# Reading a minibinder interface, one substitution at a time

The target is a bacterial PAS domain-containing protein.

Target sequence: MDHVKKNPDHVDLLEDLTATGTWYLDLRTMTFTEMSEKNYEIYGISKEKPPSYEDFLFNYVFLDDQPYCEQKRLEILQGQGPEKFLLEFRIIKQDTGVVHQQRVLVQRVEDGENNLIGLRGATTDCGPVLKMRSM

Starting binder sequence: SLRRLLRQVASGIRRTERSIAINEERLKYAGGGEADDLRDNLEFLRRMRRRQVEQYREVAAAIRRAGE

All structures and binding effects here are computed predictions that only experiments could confirm.

## 1. What does R51F do in the binder's second helix?

Result: Predicted affinity falls sharply relative to the parent, meaning the best design so far, here the starting sequence. Binder R51 lies against target L63 and forms a salt bridge with target D64. Phenylalanine cannot pair with that acidic side chain, which may be why the mutant has no reliably modelled binding position.

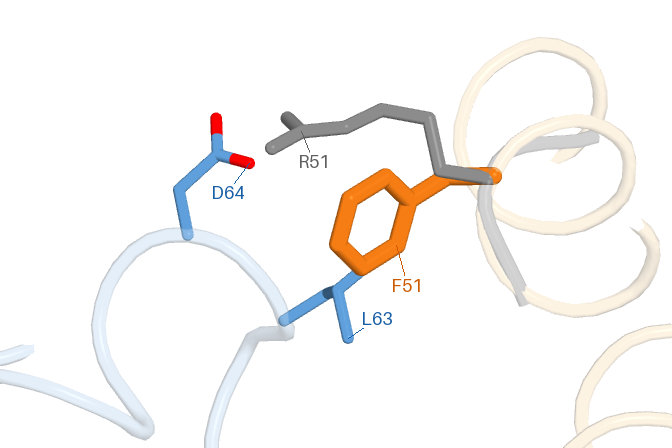
R51F laid onto the parent's pose near target L63 and D64, with the old side chain gray, the new one orange and target residues blue. In every panel, a dashed line is a polar contact in that particular model; the text counts only contacts that most of the models share.

## 2. How does R4L fare in the first helix?

Result: R4L is computed to be strongly unfavorable. The parent's R4 makes a salt bridge with target E54, which an uncharged leucine cannot do. The mutant's placement on the target is uncertain, suggesting that this charge pair helps anchor the start of the helix.

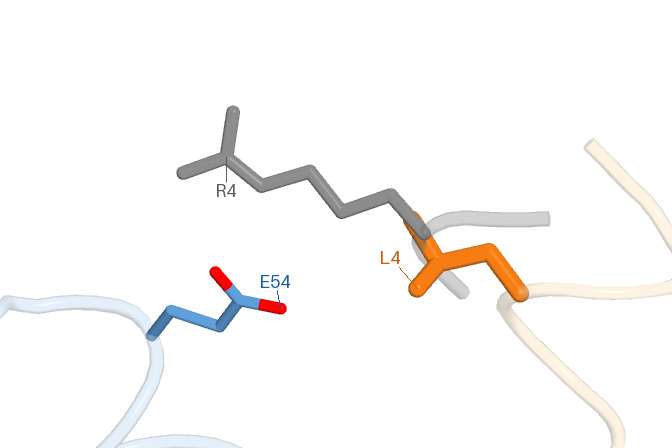
R4L beside target E54.

## 3. What is the effect of L5W?

Result: The mutant ranks about level with the parent, so L5 stays. Leucine and tryptophan both rest against target F58 from the first helix. The smaller side chain seems to supply all the hydrophobic contact that is useful here.

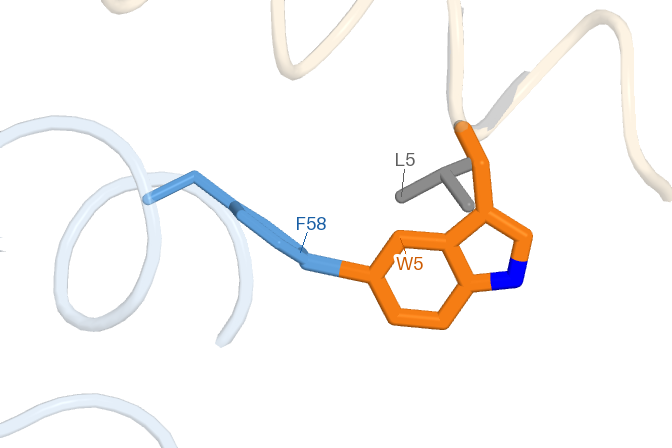
L5W beside target F58.

## 4. What happens with L45Y?

Result: L45Y is predicted to impair binding severely. Binder L45, in the second helix, makes a nonpolar contact with target I92, whereas the tyrosine mutant cannot be placed with confidence. A rigid ring with a polar tip may be too much for the space.

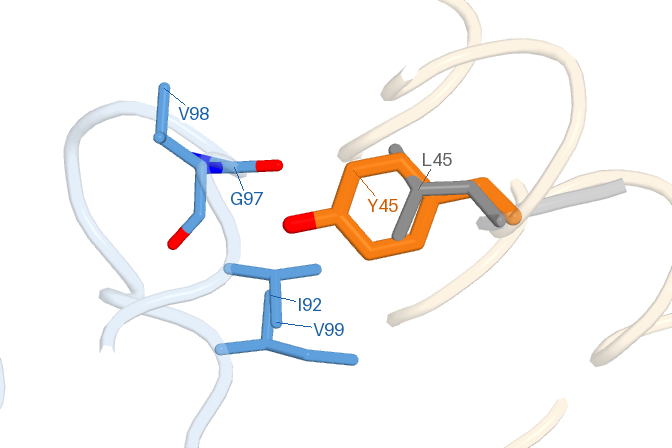
L45Y overlaid on the parent's pose, with target I92, G97, V98 and V99.

## 5. How does F44L compare with the parent?

Result: Predicted affinity rises sharply, and the F44L mutant becomes the parent. Phenylalanine at this second-helix position touches target F62 and L130. Leucine keeps those partners and also reaches target V99. Its branched side chain probably fits this hydrophobic patch more closely than a flat ring does.

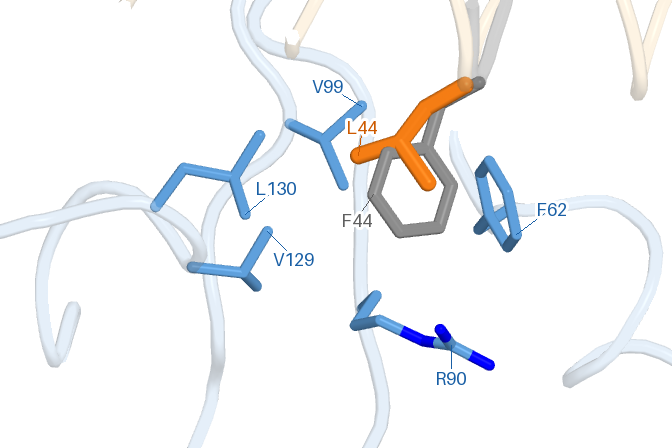
F44L among target F62, R90, V99, V129 and L130.

## 6. What does N23M change?

Result: The mutant ranks far lower, and N23 is kept. From the first helix, this asparagine hydrogen-bonds to the backbone of target T96 and G97. Methionine merely leans on G97, and binder S19 loses its own contact with that glycine. The target loop appears to need a polar partner for its backbone.

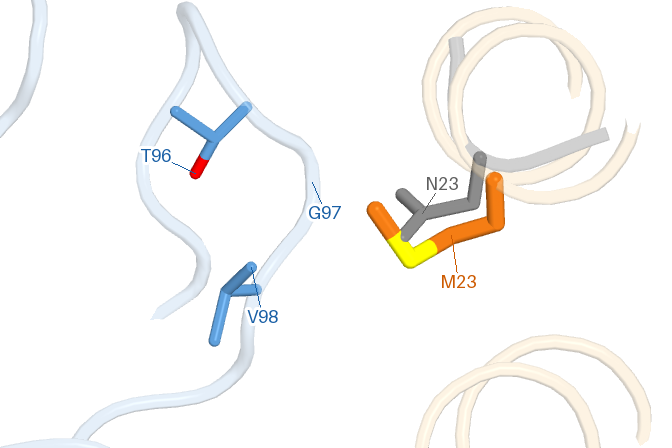
N23M next to target T96, G97 and V98.

## 7. Where does I22L rank?

Result: Predicted affinity is essentially unchanged, and the parent keeps I22. Either side chain sits against target T96 from the first helix. The two are equal in size and similarly hydrophobic, and the position of the branch seems to matter little.

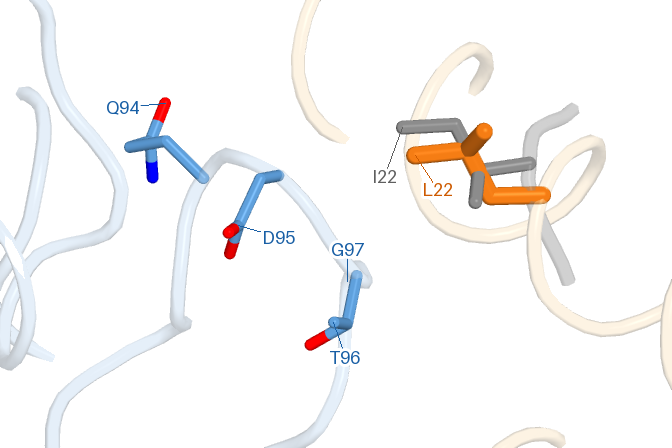
I22L by the target loop from Q94 to G97.

## 8. What follows from M48N?

Result: M48N is predicted to improve binding and joins F44L in the parent. Methionine at this second-helix position lies against target F62, L63 and I92. Asparagine keeps the F62 contact and trades the rest for a hydrogen bond to the L63 backbone.

Elsewhere, the backbone of binder G12 gains a hydrogen bond to target N59, while binder R47 comes close to the similarly charged target R90. The new hydrogen bonds plausibly outweigh both the lost packing and any repulsion.

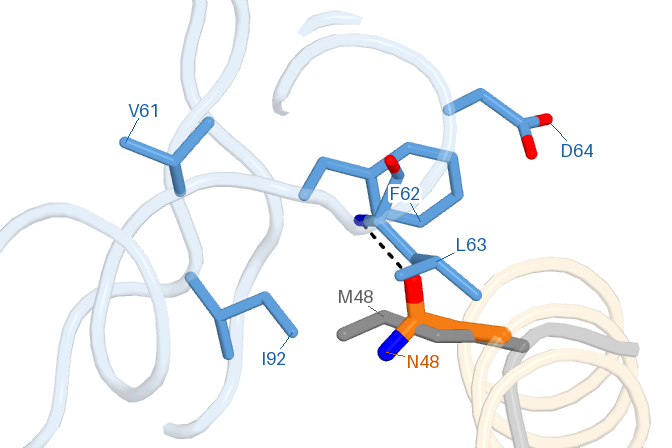
M48N with target V61, F62, L63, D64 and I92.

## 9. How does the interface respond to L44Y?

Result: L44Y is computed to be highly unfavorable, so leucine stays. Tyrosine still meets target F62, but it touches target V129 in place of V99 and L130. The hydrogen bond from binder G12 to target N59 also disappears. As with the original phenylalanine, an aromatic ring seems a poorer match for this patch.

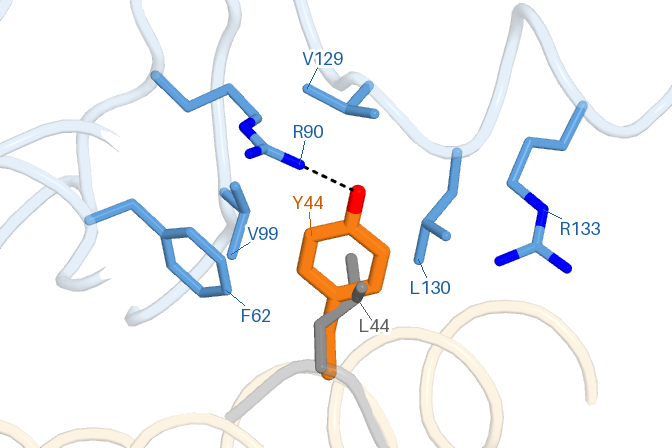
L44Y among target F62, V99, V129 and L130.

## 10. What does Q52Y do?

Result: Predicted affinity falls steeply. Binder Q52, in the second helix, rests on target L63. Tyrosine keeps that contact and adds hydrogen bonds to target Q66 and the backbone of target F58, while binder R15 gains one to target N59.

However, the first helix also gives up contacts. Binder L5 leaves target F58, binder Q8 stops packing against target E54, and binder S11 loses its hydrogen bond to target N59. The bulky ring may win its local bonds by displacing the neighboring helix.

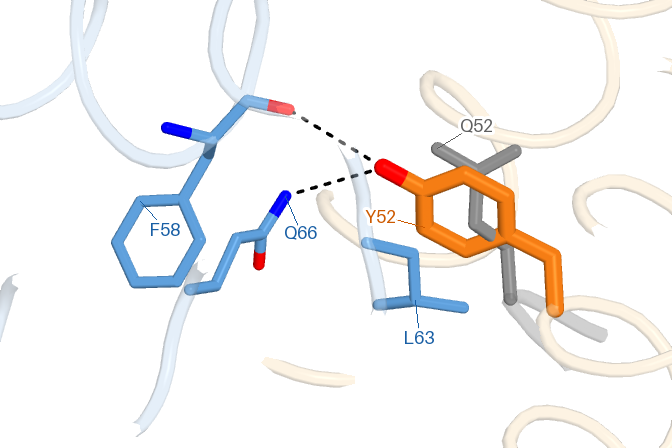
Q52Y near target F58, L63 and Q66.

## 11. How does D40I fare?

Result: D40I is computed to be roughly neutral and is not carried forward. The parent's D40, in the second helix, lies against target L130. Isoleucine only grazes that leucine, and binder D37 takes up the contact. A hydrophobic residue next to a hydrophobic partner does not guarantee closer packing.

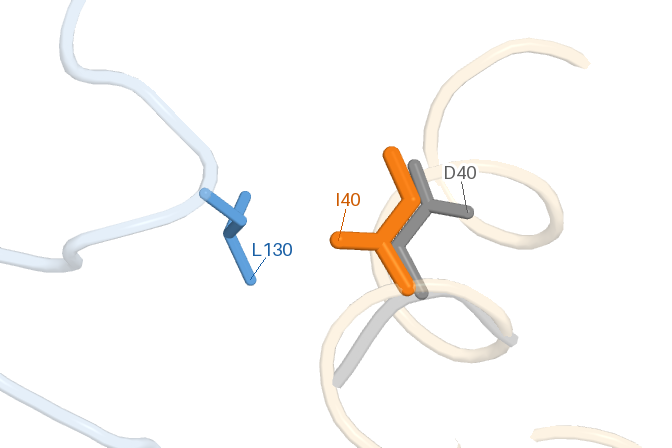
D40I beside target L130.

## 12. What is the effect of R18Y?

Result: The ranking hardly moves, and R18 stays. Both arginine and tyrosine only brush target Q94 from the first helix. Binder R47 also ceases to sit near target R90, with no evident benefit, which suggests that this pairing of like charges costs little.

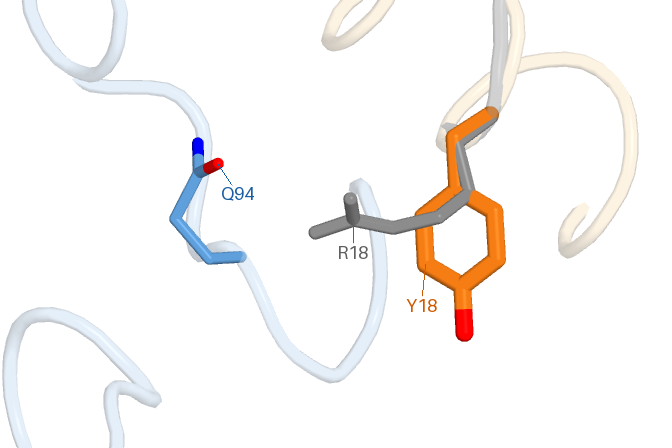
R18Y beside target Q94.

## 13. What happens with N41L?

Result: N41L is predicted to impair binding greatly. Binder N41, in the second helix, hydrogen-bonds to the backbone of target G97 and V99 while lying against V98. Leucine is similar in size but has no side-chain amide, and the mutant yields no trustworthy model of the complex. Those backbone bonds probably hold the helix in register with the target strand.

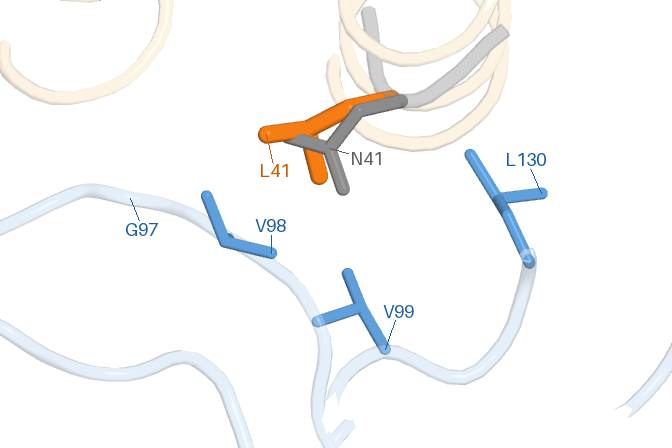
N41L overlaid on the parent's pose, with target G97, V98, V99 and L130.

## 14. Where does N48D rank?

Result: The mutant ranks far lower than the parent. Aspartate retains the contact with target F62 and the hydrogen bond to the backbone of target L63, and even adds packing against L63. Binder R51, though, loses its L63 contact, binder G12 loses its bond to target N59, and binder R47 is no longer near target R90.

The local contacts do not explain so large a drop. One possibility is that a negative charge is costly beside nonpolar residues and close to the acidic target D64.

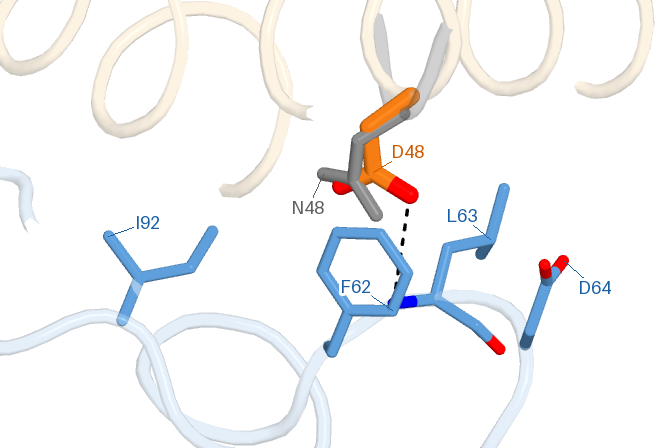
N48D with target F62, L63, D64 and I92.

## 15. What does Q52R change?

Result: Q52R is computed to be unfavorable, and glutamine is retained. Arginine still touches target L63 and adds hydrogen bonds to the backbone of target F58 and V61. Meanwhile, binder N48 loses its bond to the L63 backbone and binder R51 no longer packs against L63. Like tyrosine, this larger residue seems to make its contacts at the expense of others.

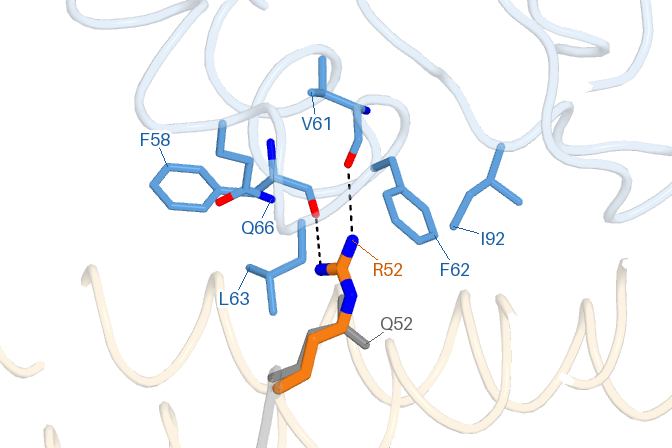
Q52R among target F58, V61, F62, L63 and Q66.

## 16. How does Q8N compare with the parent?

Result: Predicted affinity rises, and the parent becomes Q8N+F44L+M48N. Like glutamine, asparagine at this first-helix position hydrogen-bonds to target E54 and sits against E54 and F58. Elsewhere, binder R47 is no longer close to target R90, and binder R51 loses its packing against target L63.

These changes offer no clear explanation for the gain. Perhaps the shorter side chain gives up less freedom of motion to make the same interactions.

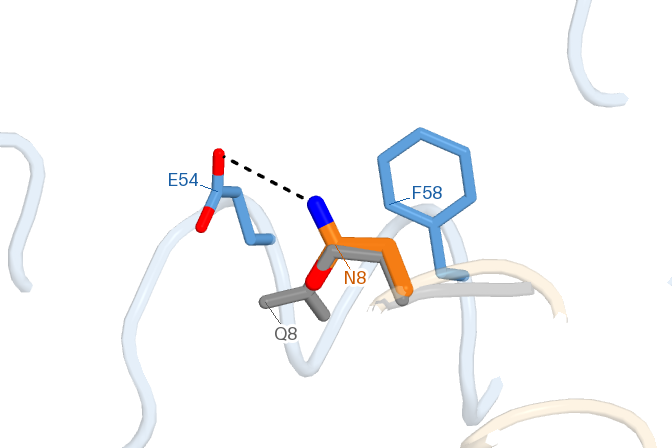
Q8N beside target E54 and F58.

## 17. What does L45Y do in the current parent?

Result: L45Y again ranks far lower. The parent's L45 contacts target I92, and with tyrosine the binding position is once more uncertain. The outcome recurs even though binder positions 44 and 48 now carry smaller residues, so the mismatch probably belongs to position 45 itself.

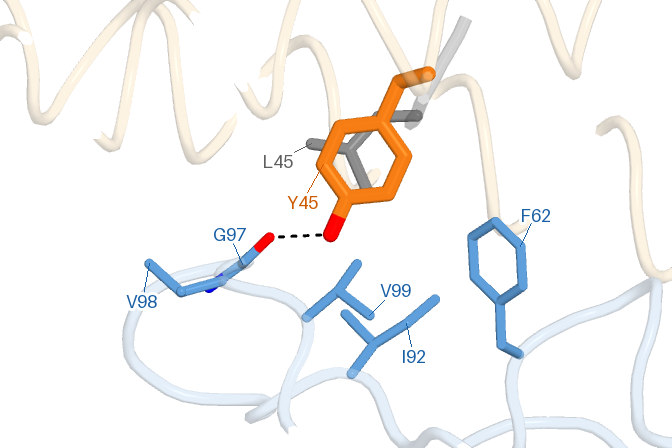
L45Y with target F62, I92, G97, V98 and V99.

## 18. What follows from R51V?

Result: R51V is predicted to impair binding, so arginine stays. In this parent, R51 contributes a salt bridge with target D64. Valine gives that up and settles against target L63, as binder N48 now does too. The extra packing apparently cannot replace the charge pair, a reading that also fits R51F.

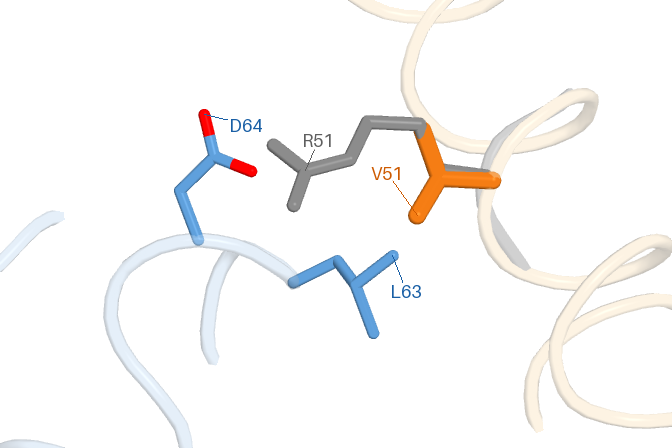
R51V near target L63 and D64.

## 19. How does L44M fare?

Result: Predicted affinity holds about steady, and the parent keeps L44. Methionine reaches the same target residues as leucine: F62, V99 and L130. Both of these nonaromatic side chains touch V99, which phenylalanine and tyrosine miss, so fitting the whole patch may be what counts.

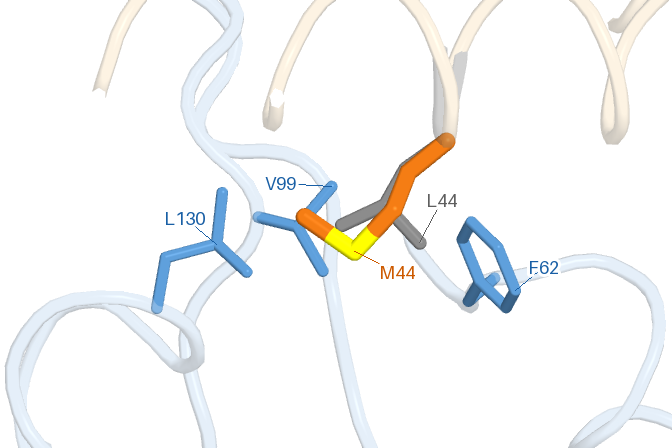
L44M among target F62, V99 and L130.

## What does this target want from a binder?

The best design overall is Q8N+F44L+M48N. It ranks far higher than the start, and its interface is modelled with confidence.

Final binder sequence: SLRRLLRNVASGIRRTERSIAINEERLKYAGGGEADDLRDNLELLRRNRRRQVEQYREVAAAIRRAGE

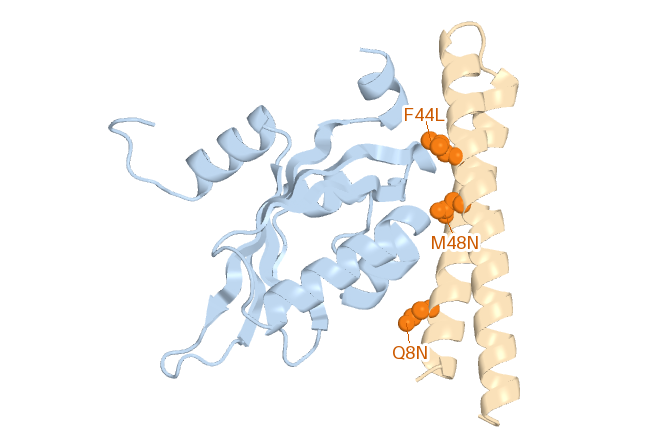
The final complex, with the target pale blue, the binder pale orange and the side chains that differ from the start as orange spheres.

The predictions favor positive charges opposite the target's acidic residues, with binder R4 facing target E54 and binder R51 facing target D64. They also favor small, neutral amides at the polar sites. Binder N23 and N41 bond to the target backbone between T96 and V99, binder N48 to the backbone of target L63, and binder N8 to target E54.

For the hydrophobic contacts, the models prefer leucine or methionine at binder position 44, against target F62, V99 and L130, and leucine at 45, against target I92. Glutamine ranks highest of the residues tried at binder position 52. Binder positions 5, 18, 22 and 40 each tolerate the one alternative tested.

The choices predicted to weaken binding are hydrophobic replacements for the binder's arginines at 4 and 51 or its asparagines at 23 and 41, aromatic rings at 44 or 45, a negative charge at 48, and larger residues at 52 that add hydrogen bonds locally while disturbing contacts elsewhere.